# Substitutions in a minibinder against a COQ10 START domain protein

The target was a coenzyme Q-binding COQ10 START domain-containing protein from Pseudomonadota. Its site drew on helices, strands and loops, with many aliphatic and aromatic side chains and some charged ones.

Target sequence: MISHRETRFVPYPAELMYAVVSDVEKYPQFLPWVVALRVLSRSENHLTAEMAVGYGGLRERYTSDIRLDPQMRRVDVAQISGPFKTLENHWRFIPQGEGCEIEFSIQFEFKSRLLHGVAGAKFEKVMLKMTDAFEARAKAIKENGEAA

The starting minibinder had 65 residues and two helices: MEFLFYIMLFEVIVMLLARIMEENGLSEEEADRAWDRLEEEMMRQFRERMRRGFEEYMREYRRRQ

Predicted structure:
Amino acid sequence: MISHRETRFVPYPAELMYAVVSDVEKYPQFLPWVVALRVLSRSENHLTAEMAVGYGGLRERYTSDIRLDPQMRRVDVAQISGPFKTLENHWRFIPQGEGCEIEFSIQFEFKSRLLHGVAGAKFEKVMLKMTDAFEARAKAIKENGEAA
Amino acid sequence: MEFLFYIMLFEVIVMLLARIMEENGLSEEEADRAWDRLEEEMMRQFRERMRRGFEEYMREYRRRQ
Repeated sequence: MISHRETRFVPYPAELMYAVVSDVEKYPQFLPWVVALRVLSRSENHLTAEMAVGYGGLRERYTSDIRLDPQMRRVDVAQISGPFKTLENHWRFIPQGEGCEIEFSIQFEFKSRLLHGVAGAKFEKVMLKMTDAFEARAKAIKENGEAA
Repeated sequence: MEFLFYIMLFEVIVMLLARIMEENGLSEEEADRAWDRLEEEMMRQFRERMRRGFEEYMREYRRRQ
């Protein structure tokens, strides 16, 4: 089991950030590797979606159980199939000034030891790249005098 | 915005790499290189598309407000 948790500030309203993460049907619009998304079932604060992903000629599909709490601006996602034995990620968006504090956590376990050896190490590197990209963008926004 | 989608990138690469490994029986070293290639190419594709797609999303979001 690999577990990661972090908190970040972004200069966007919490309602916007919640909307972006929770509006999964829009993901194919700005995630090129998300080919399509199909809602399998939907109720007030719970949906199950099948996501088709791919790059080049490679394709895969997986299903997510997505639970929402609009009052708390919280999104909880569990993946149901694929190479993960378990995969969950959790989001919360907390108003802070004119921006938002994002609380994020992810927990996962791979089915395969070989996959664990390769992908587990890559996870740490991806998180570092994400952190570096975020800090670089935040710095650029501040240096340009733009509203946070 | 990129922060949100790095997680999706990781998850998708795991899905695609697992497919490649299942079909080809890759060594650990081969799988490691395949990961790096997928990551580099998919991140480039994401950055080329992200701004326009997100701008469109923002226009729709503001109309709903």

All structures and outcomes here were computed, and none was tested experimentally. Each step altered the best design so far, called the incumbent, and was compared with it.

## Step 1: E56T

Checked in silico, E56T looked like a wash. Binder Glu56, in the second helix, only grazed target Gln29, and threonine made no lasting contact, so little seemed to be at stake. The starting design remained the incumbent.

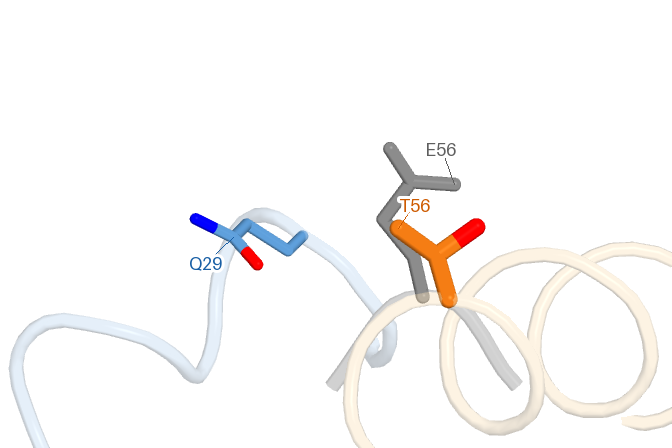
E56T beside target Gln29, with the old side chain gray, the new one orange and the target's residues blue. Only one of the repeated predictions is pictured each time, with dashes for its possible hydrogen bonds; a bond that most other predictions lack is treated as absent in the text.

## Step 2: F54W

It was F54W that came next, and the result was a predicted tighter binder. In the second helix, phenylalanine had rested against target Val20. Tryptophan kept that contact, reached Tyr12 and hydrogen-bonded to the target backbone at Ala148. Its larger ring and NH donor plausibly explained the gain, and F54W was carried forward.

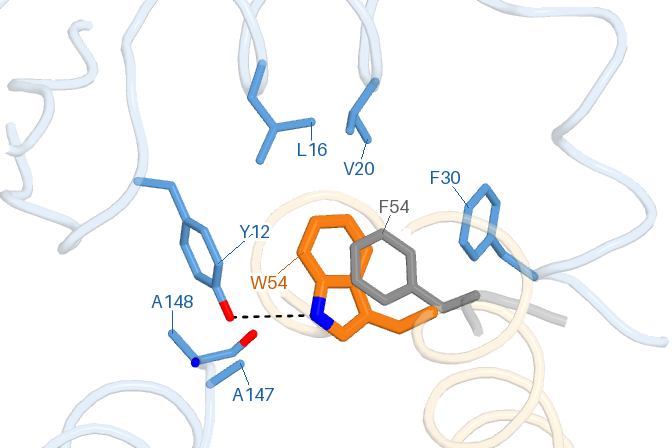
F54W with target Tyr12, Val20 and Ala148.

## Step 3: Y61W

Should the binder carry Y61W, the prediction ran, its affinity would hold steady. Either ring, late in the second helix, lay against target Leu16. The larger one found no new partner and was not kept.

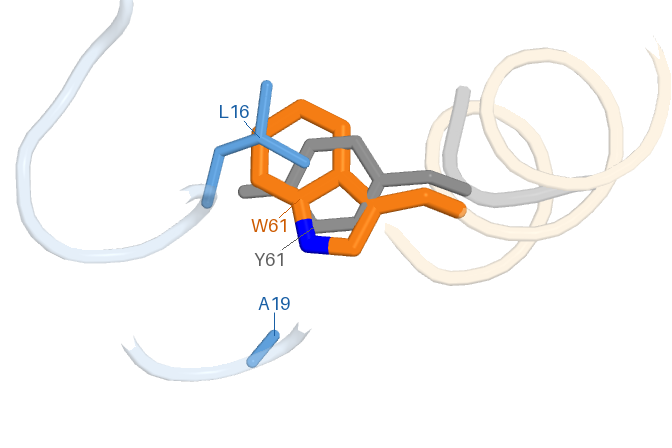
Y61W with target Leu16 and Ala19.

## Step 4: G53L

In silico, G53L looked like a downgrade. Binder Gly53, in the second helix, had made a backbone hydrogen bond to target Gln29. Leucine lost it and only brushed Gln29 and Phe30, perhaps because its bulk hindered a close approach. Glycine stayed.

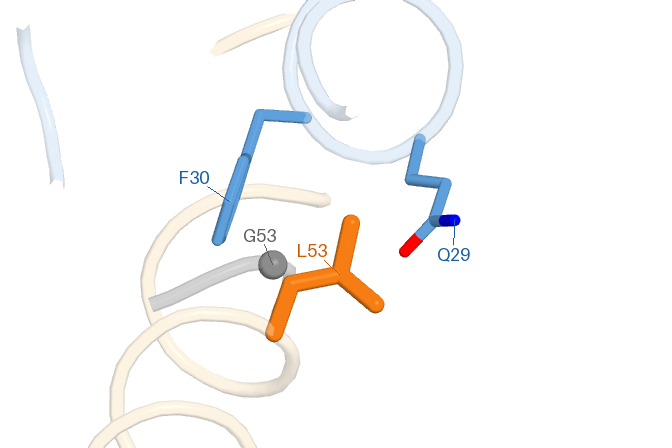
G53L with target Gln29 and Phe30.

## Step 5: E39P

When E39P was evaluated, the modelled binder was looser than the incumbent. Binder Glu39 had formed a salt bridge with target Lys129, whereas proline merely skimmed Val126. Lacking a backbone NH, proline may also have disturbed the second helix. It was discarded.

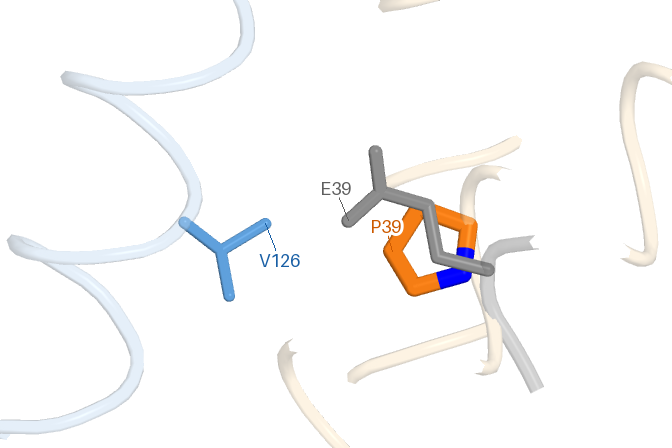
E39P near target Val126, with the old binder laid onto the new pose.

## Step 6: E56Q

With E56Q, affinity was expected to stay level. Glutamine, like glutamate, scarcely reached target Gln29. As with threonine, removing this charge seemed to matter little, and the incumbent stood.

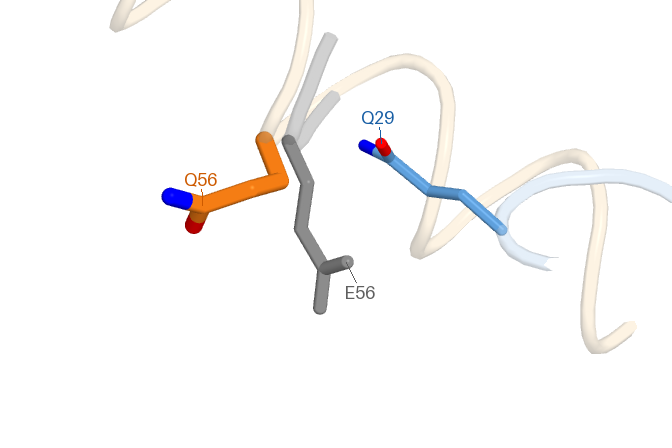
E56Q with target Gln29.

## Step 7: F5S

The computational check of F5S suggested a downgrade. Binder Phe5, in the first helix, had nestled among target Val20, Tyr27, Phe30 and Leu31. Serine made only glancing contact with Leu31 and Trp33, and was probably too small and polar for this hydrophobic patch. Phenylalanine stayed.

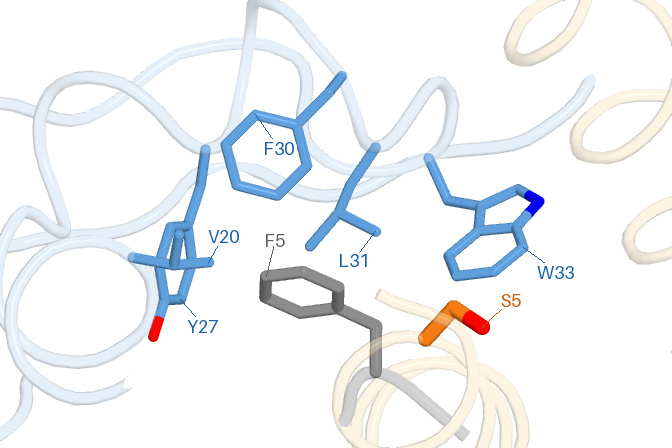
F5S with target Val20, Tyr27, Phe30, Leu31 and Trp33.

## Step 8: L16N and E41Y

It was L16N and E41Y that were evaluated together, and predicted binding was far looser. Binder Leu16, in the first helix, had leaned on target Leu58 and Glu60, while asparagine hardly engaged that strand. In the second helix, Tyr41 still touched target Tyr55 but lacked the glutamate's hydrogen bond to it. Either loss could have contributed, and both substitutions were dropped.

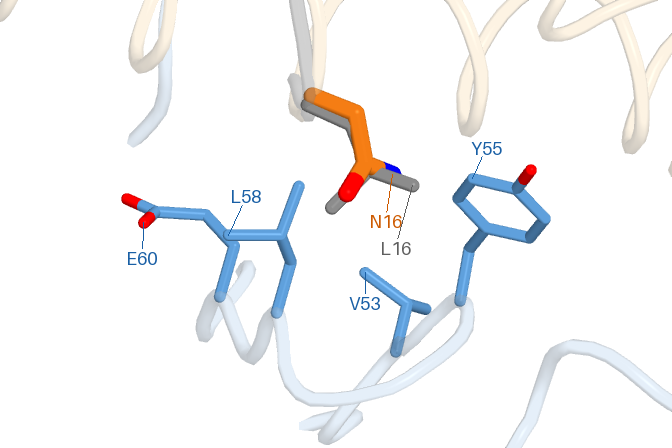
L16N with target Val53, Tyr55, Leu58 and Glu60.

## Step 9: I7L

Were the binder to carry I7L, its computed affinity would hold steady. Leucine preserved the first helix's contacts with target Phe104 and Met127 and added Ile106. The two hydrophobic isomers appeared interchangeable, and isoleucine remained.

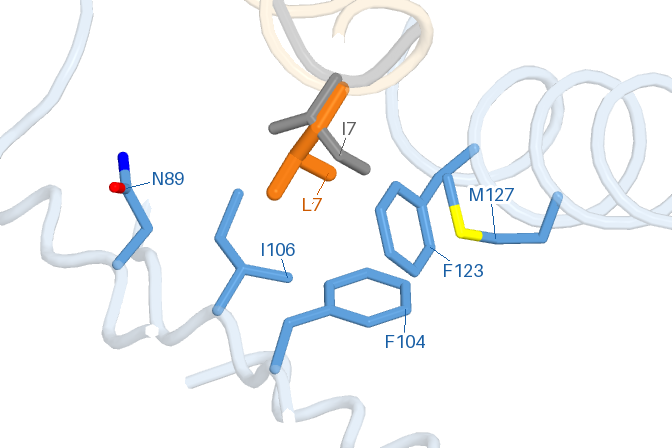
I7L with target Phe104, Ile106 and Met127.

## Step 10: W54I

Checked in silico, W54I looked like a setback. Isoleucine held no stable contact, giving up the tryptophan's interactions with target Tyr12, Val20 and Ala148. Neighbouring binder Gly53 also lost its bond to target Gln29. A short, branched side chain apparently lacked the reach, so tryptophan stayed.

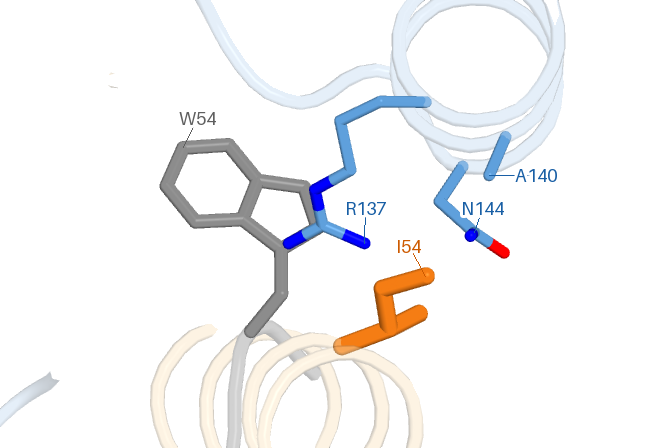
W54I with target Arg137, Ala140 and Asn144, the old binder laid onto the new pose.

## Step 11: L4V and Y6L

The pair under evaluation was L4V and Y6L, and it gave a predicted looser binder. In the first helix, Val4 retained the leucine's contacts with target Val21 and Trp91. Binder Tyr6 had spanned target Val126, Lys129, Met130 and Ala133, but leucine reached only Met130. That reduced coverage may have mattered, although neither substitution was tested alone. Neither was kept.

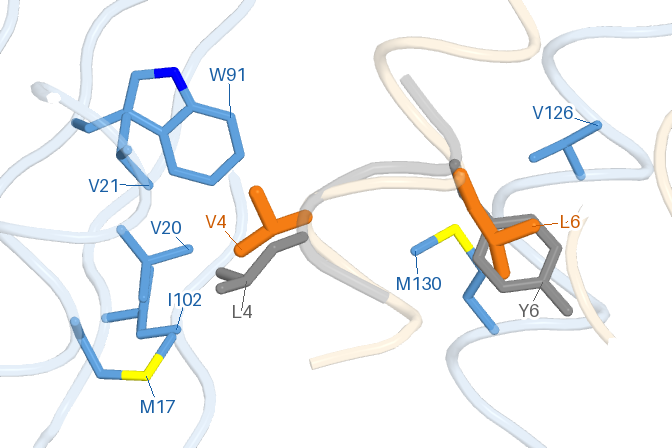
L4V and Y6L with target Val21, Trp91, Val126 and Met130.

## Step 12: L16F

With L16F in the binder, affinity was predicted to rise. Leucine had met target Leu58 and Glu60, and phenylalanine added Val53, Gly54, Tyr55 and Arg59. The broad, flat ring probably covered these strands more fully. L16F joined F54W in the incumbent.

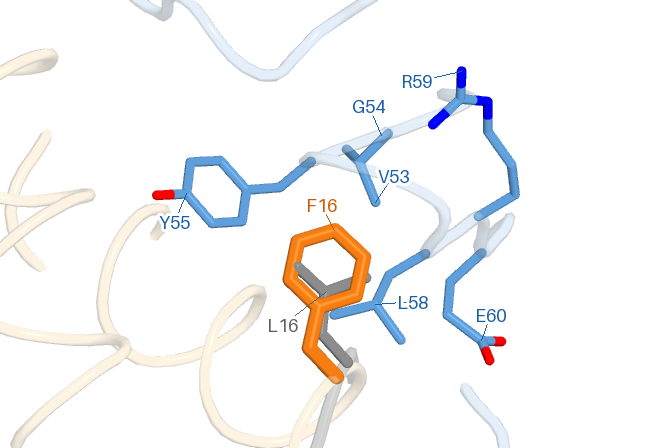
L16F with target Val53, Gly54, Tyr55, Leu58, Arg59 and Glu60.

## Step 13: L4F and V14Y

In silico, L4F with V14Y looked like a severe downgrade. In the first helix, Phe4 kept target Val21 and Trp91 but exchanged Val20 for Tyr27. Binder Tyr14 kept the valine's partners, target Pro83, Phe84, Phe110 and Leu115, added Ser112 and Ala119, and hydrogen-bonded to the backbone of Lys111 and Ser112. These richer contacts did not explain the result. Crowding by either ring was possible, and the pair was rejected.

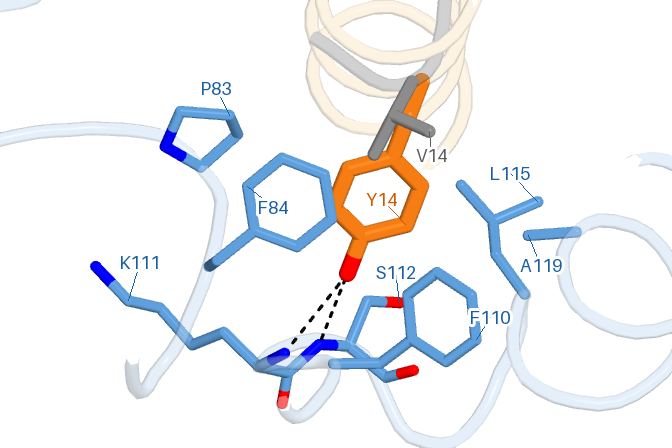
V14Y with target Pro83, Phe84, Phe110, Lys111, Ser112, Leu115 and Ala119.

## Step 14: W35F

It was W35F that followed, and the modelled binder was about as tight as the incumbent. In the second helix, phenylalanine still lay along target Lys122 but no longer met Ala119, a contact that seemed dispensable. The incumbent was unchanged.

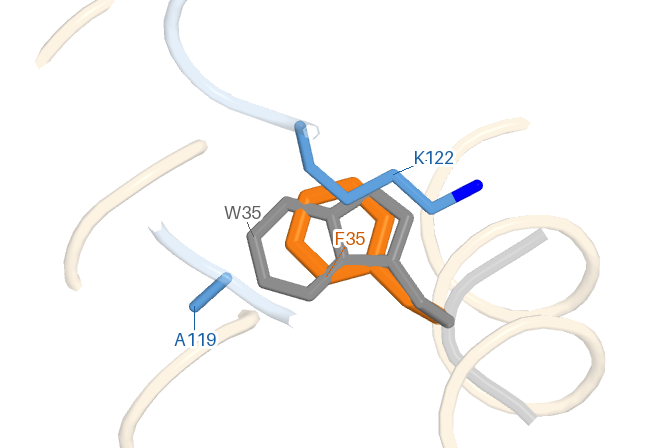
W35F with target Ala119 and Lys122.

## Step 15: M43E

Should the binder carry M43E, its predicted affinity would stay about the same. Methionine, in the second helix, had no regular partner, while glutamate formed a salt bridge with target Lys129. That lysine already paired with binder Glu39 in the incumbent, so another acid may have added little. Methionine remained.

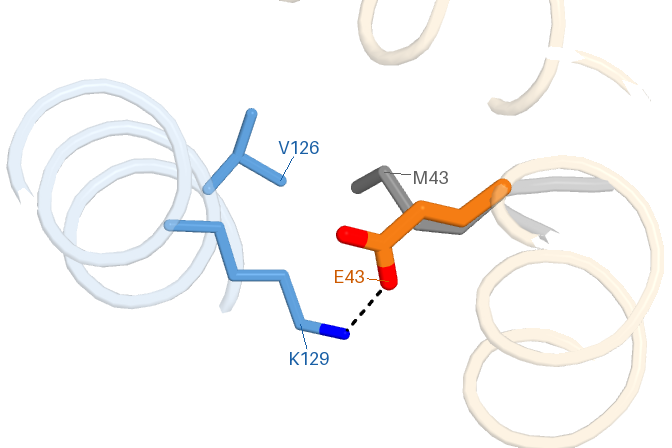
M43E with target Val126 and Lys129.

## Step 16: E11I and Q45M

Checked together in silico, E11I and Q45M looked like an upgrade. In the first helix, Ile11 gave up the glutamate's hydrogen bond to target Gln79, kept Leu87 and gained Tyr62 and Phe84. In the second, Met45 extended the glutamine's contact with target Pro32 to Trp33 and Tyr55. Nonpolar side chains plausibly suited both aromatic surroundings, though their contributions could not be separated. Both were carried forward.

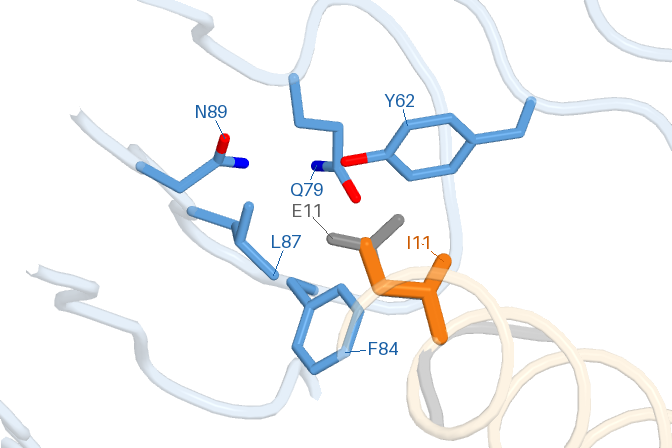
E11I with target Tyr62, Gln79, Phe84 and Leu87.

## Step 17: W54F

Evaluation of the reversion W54F gave a predicted looser binder. In this incumbent, binder Trp54 touched target Tyr12, Met17 and Val20 and hydrogen-bonded to Tyr12. Phenylalanine retained only the packing against Tyr12. This again suggested that the indole's size or NH was useful, and tryptophan stayed.

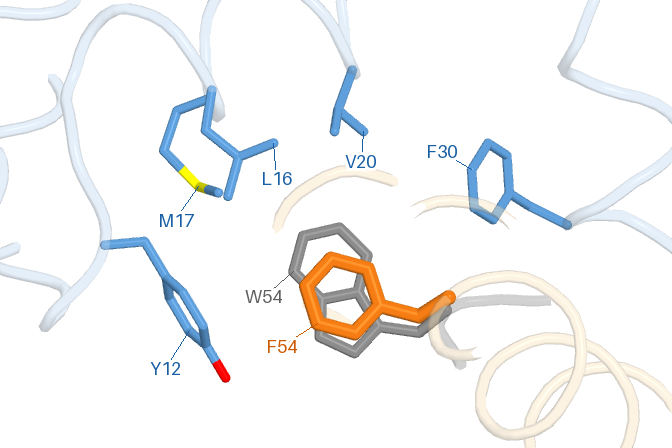
W54F with target Tyr12, Met17 and Val20.

## The design with E11I, L16F, Q45M and F54W

The best design overall came from step 16. It was predicted to be far better than the start, with a confidently modelled interface.

Final sequence: MEFLFYIMLFIVIVMFLARIMEENGLSEEEADRAWDRLEEEMMRMFRERMRRGWEEYMREYRRRQ

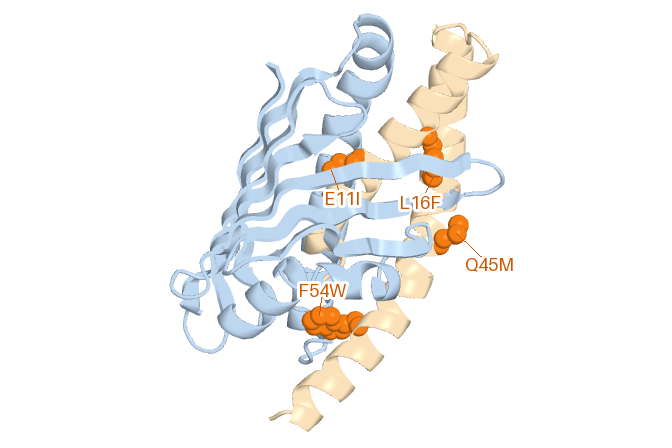
The final complex, with the target pale blue, the binder pale orange and side chains that differ from the start as orange spheres.

## What the target wanted from a binder

The predictions favored a largely hydrophobic first helix. Binder Phe5 suited the patch around target Tyr27 and Phe30, and binder Phe16 covered the strands bearing target Val53 and Leu58. Position 7 accepted isoleucine or leucine. Support for binder Tyr6 and Ile11, and for Met45 in the other helix, came only from paired substitutions.

In the second helix, the predictions favored tryptophan at 54 over phenylalanine or isoleucine, glycine at 53 beside target Gln29, and glutamate over proline at 39 opposite target Lys129. The substitutions tried at binder positions 35, 43, 56 and 61 made little difference.

The computed results argued against serine at binder position 5, proline at 39 and a bulky leucine at 53. They also disfavored L4V with Y6L and, most strongly, L16N with E41Y and L4F with V14Y. Larger rings were favored at 16 and 54, but extra bulk or contacts elsewhere did not guarantee tighter predicted binding.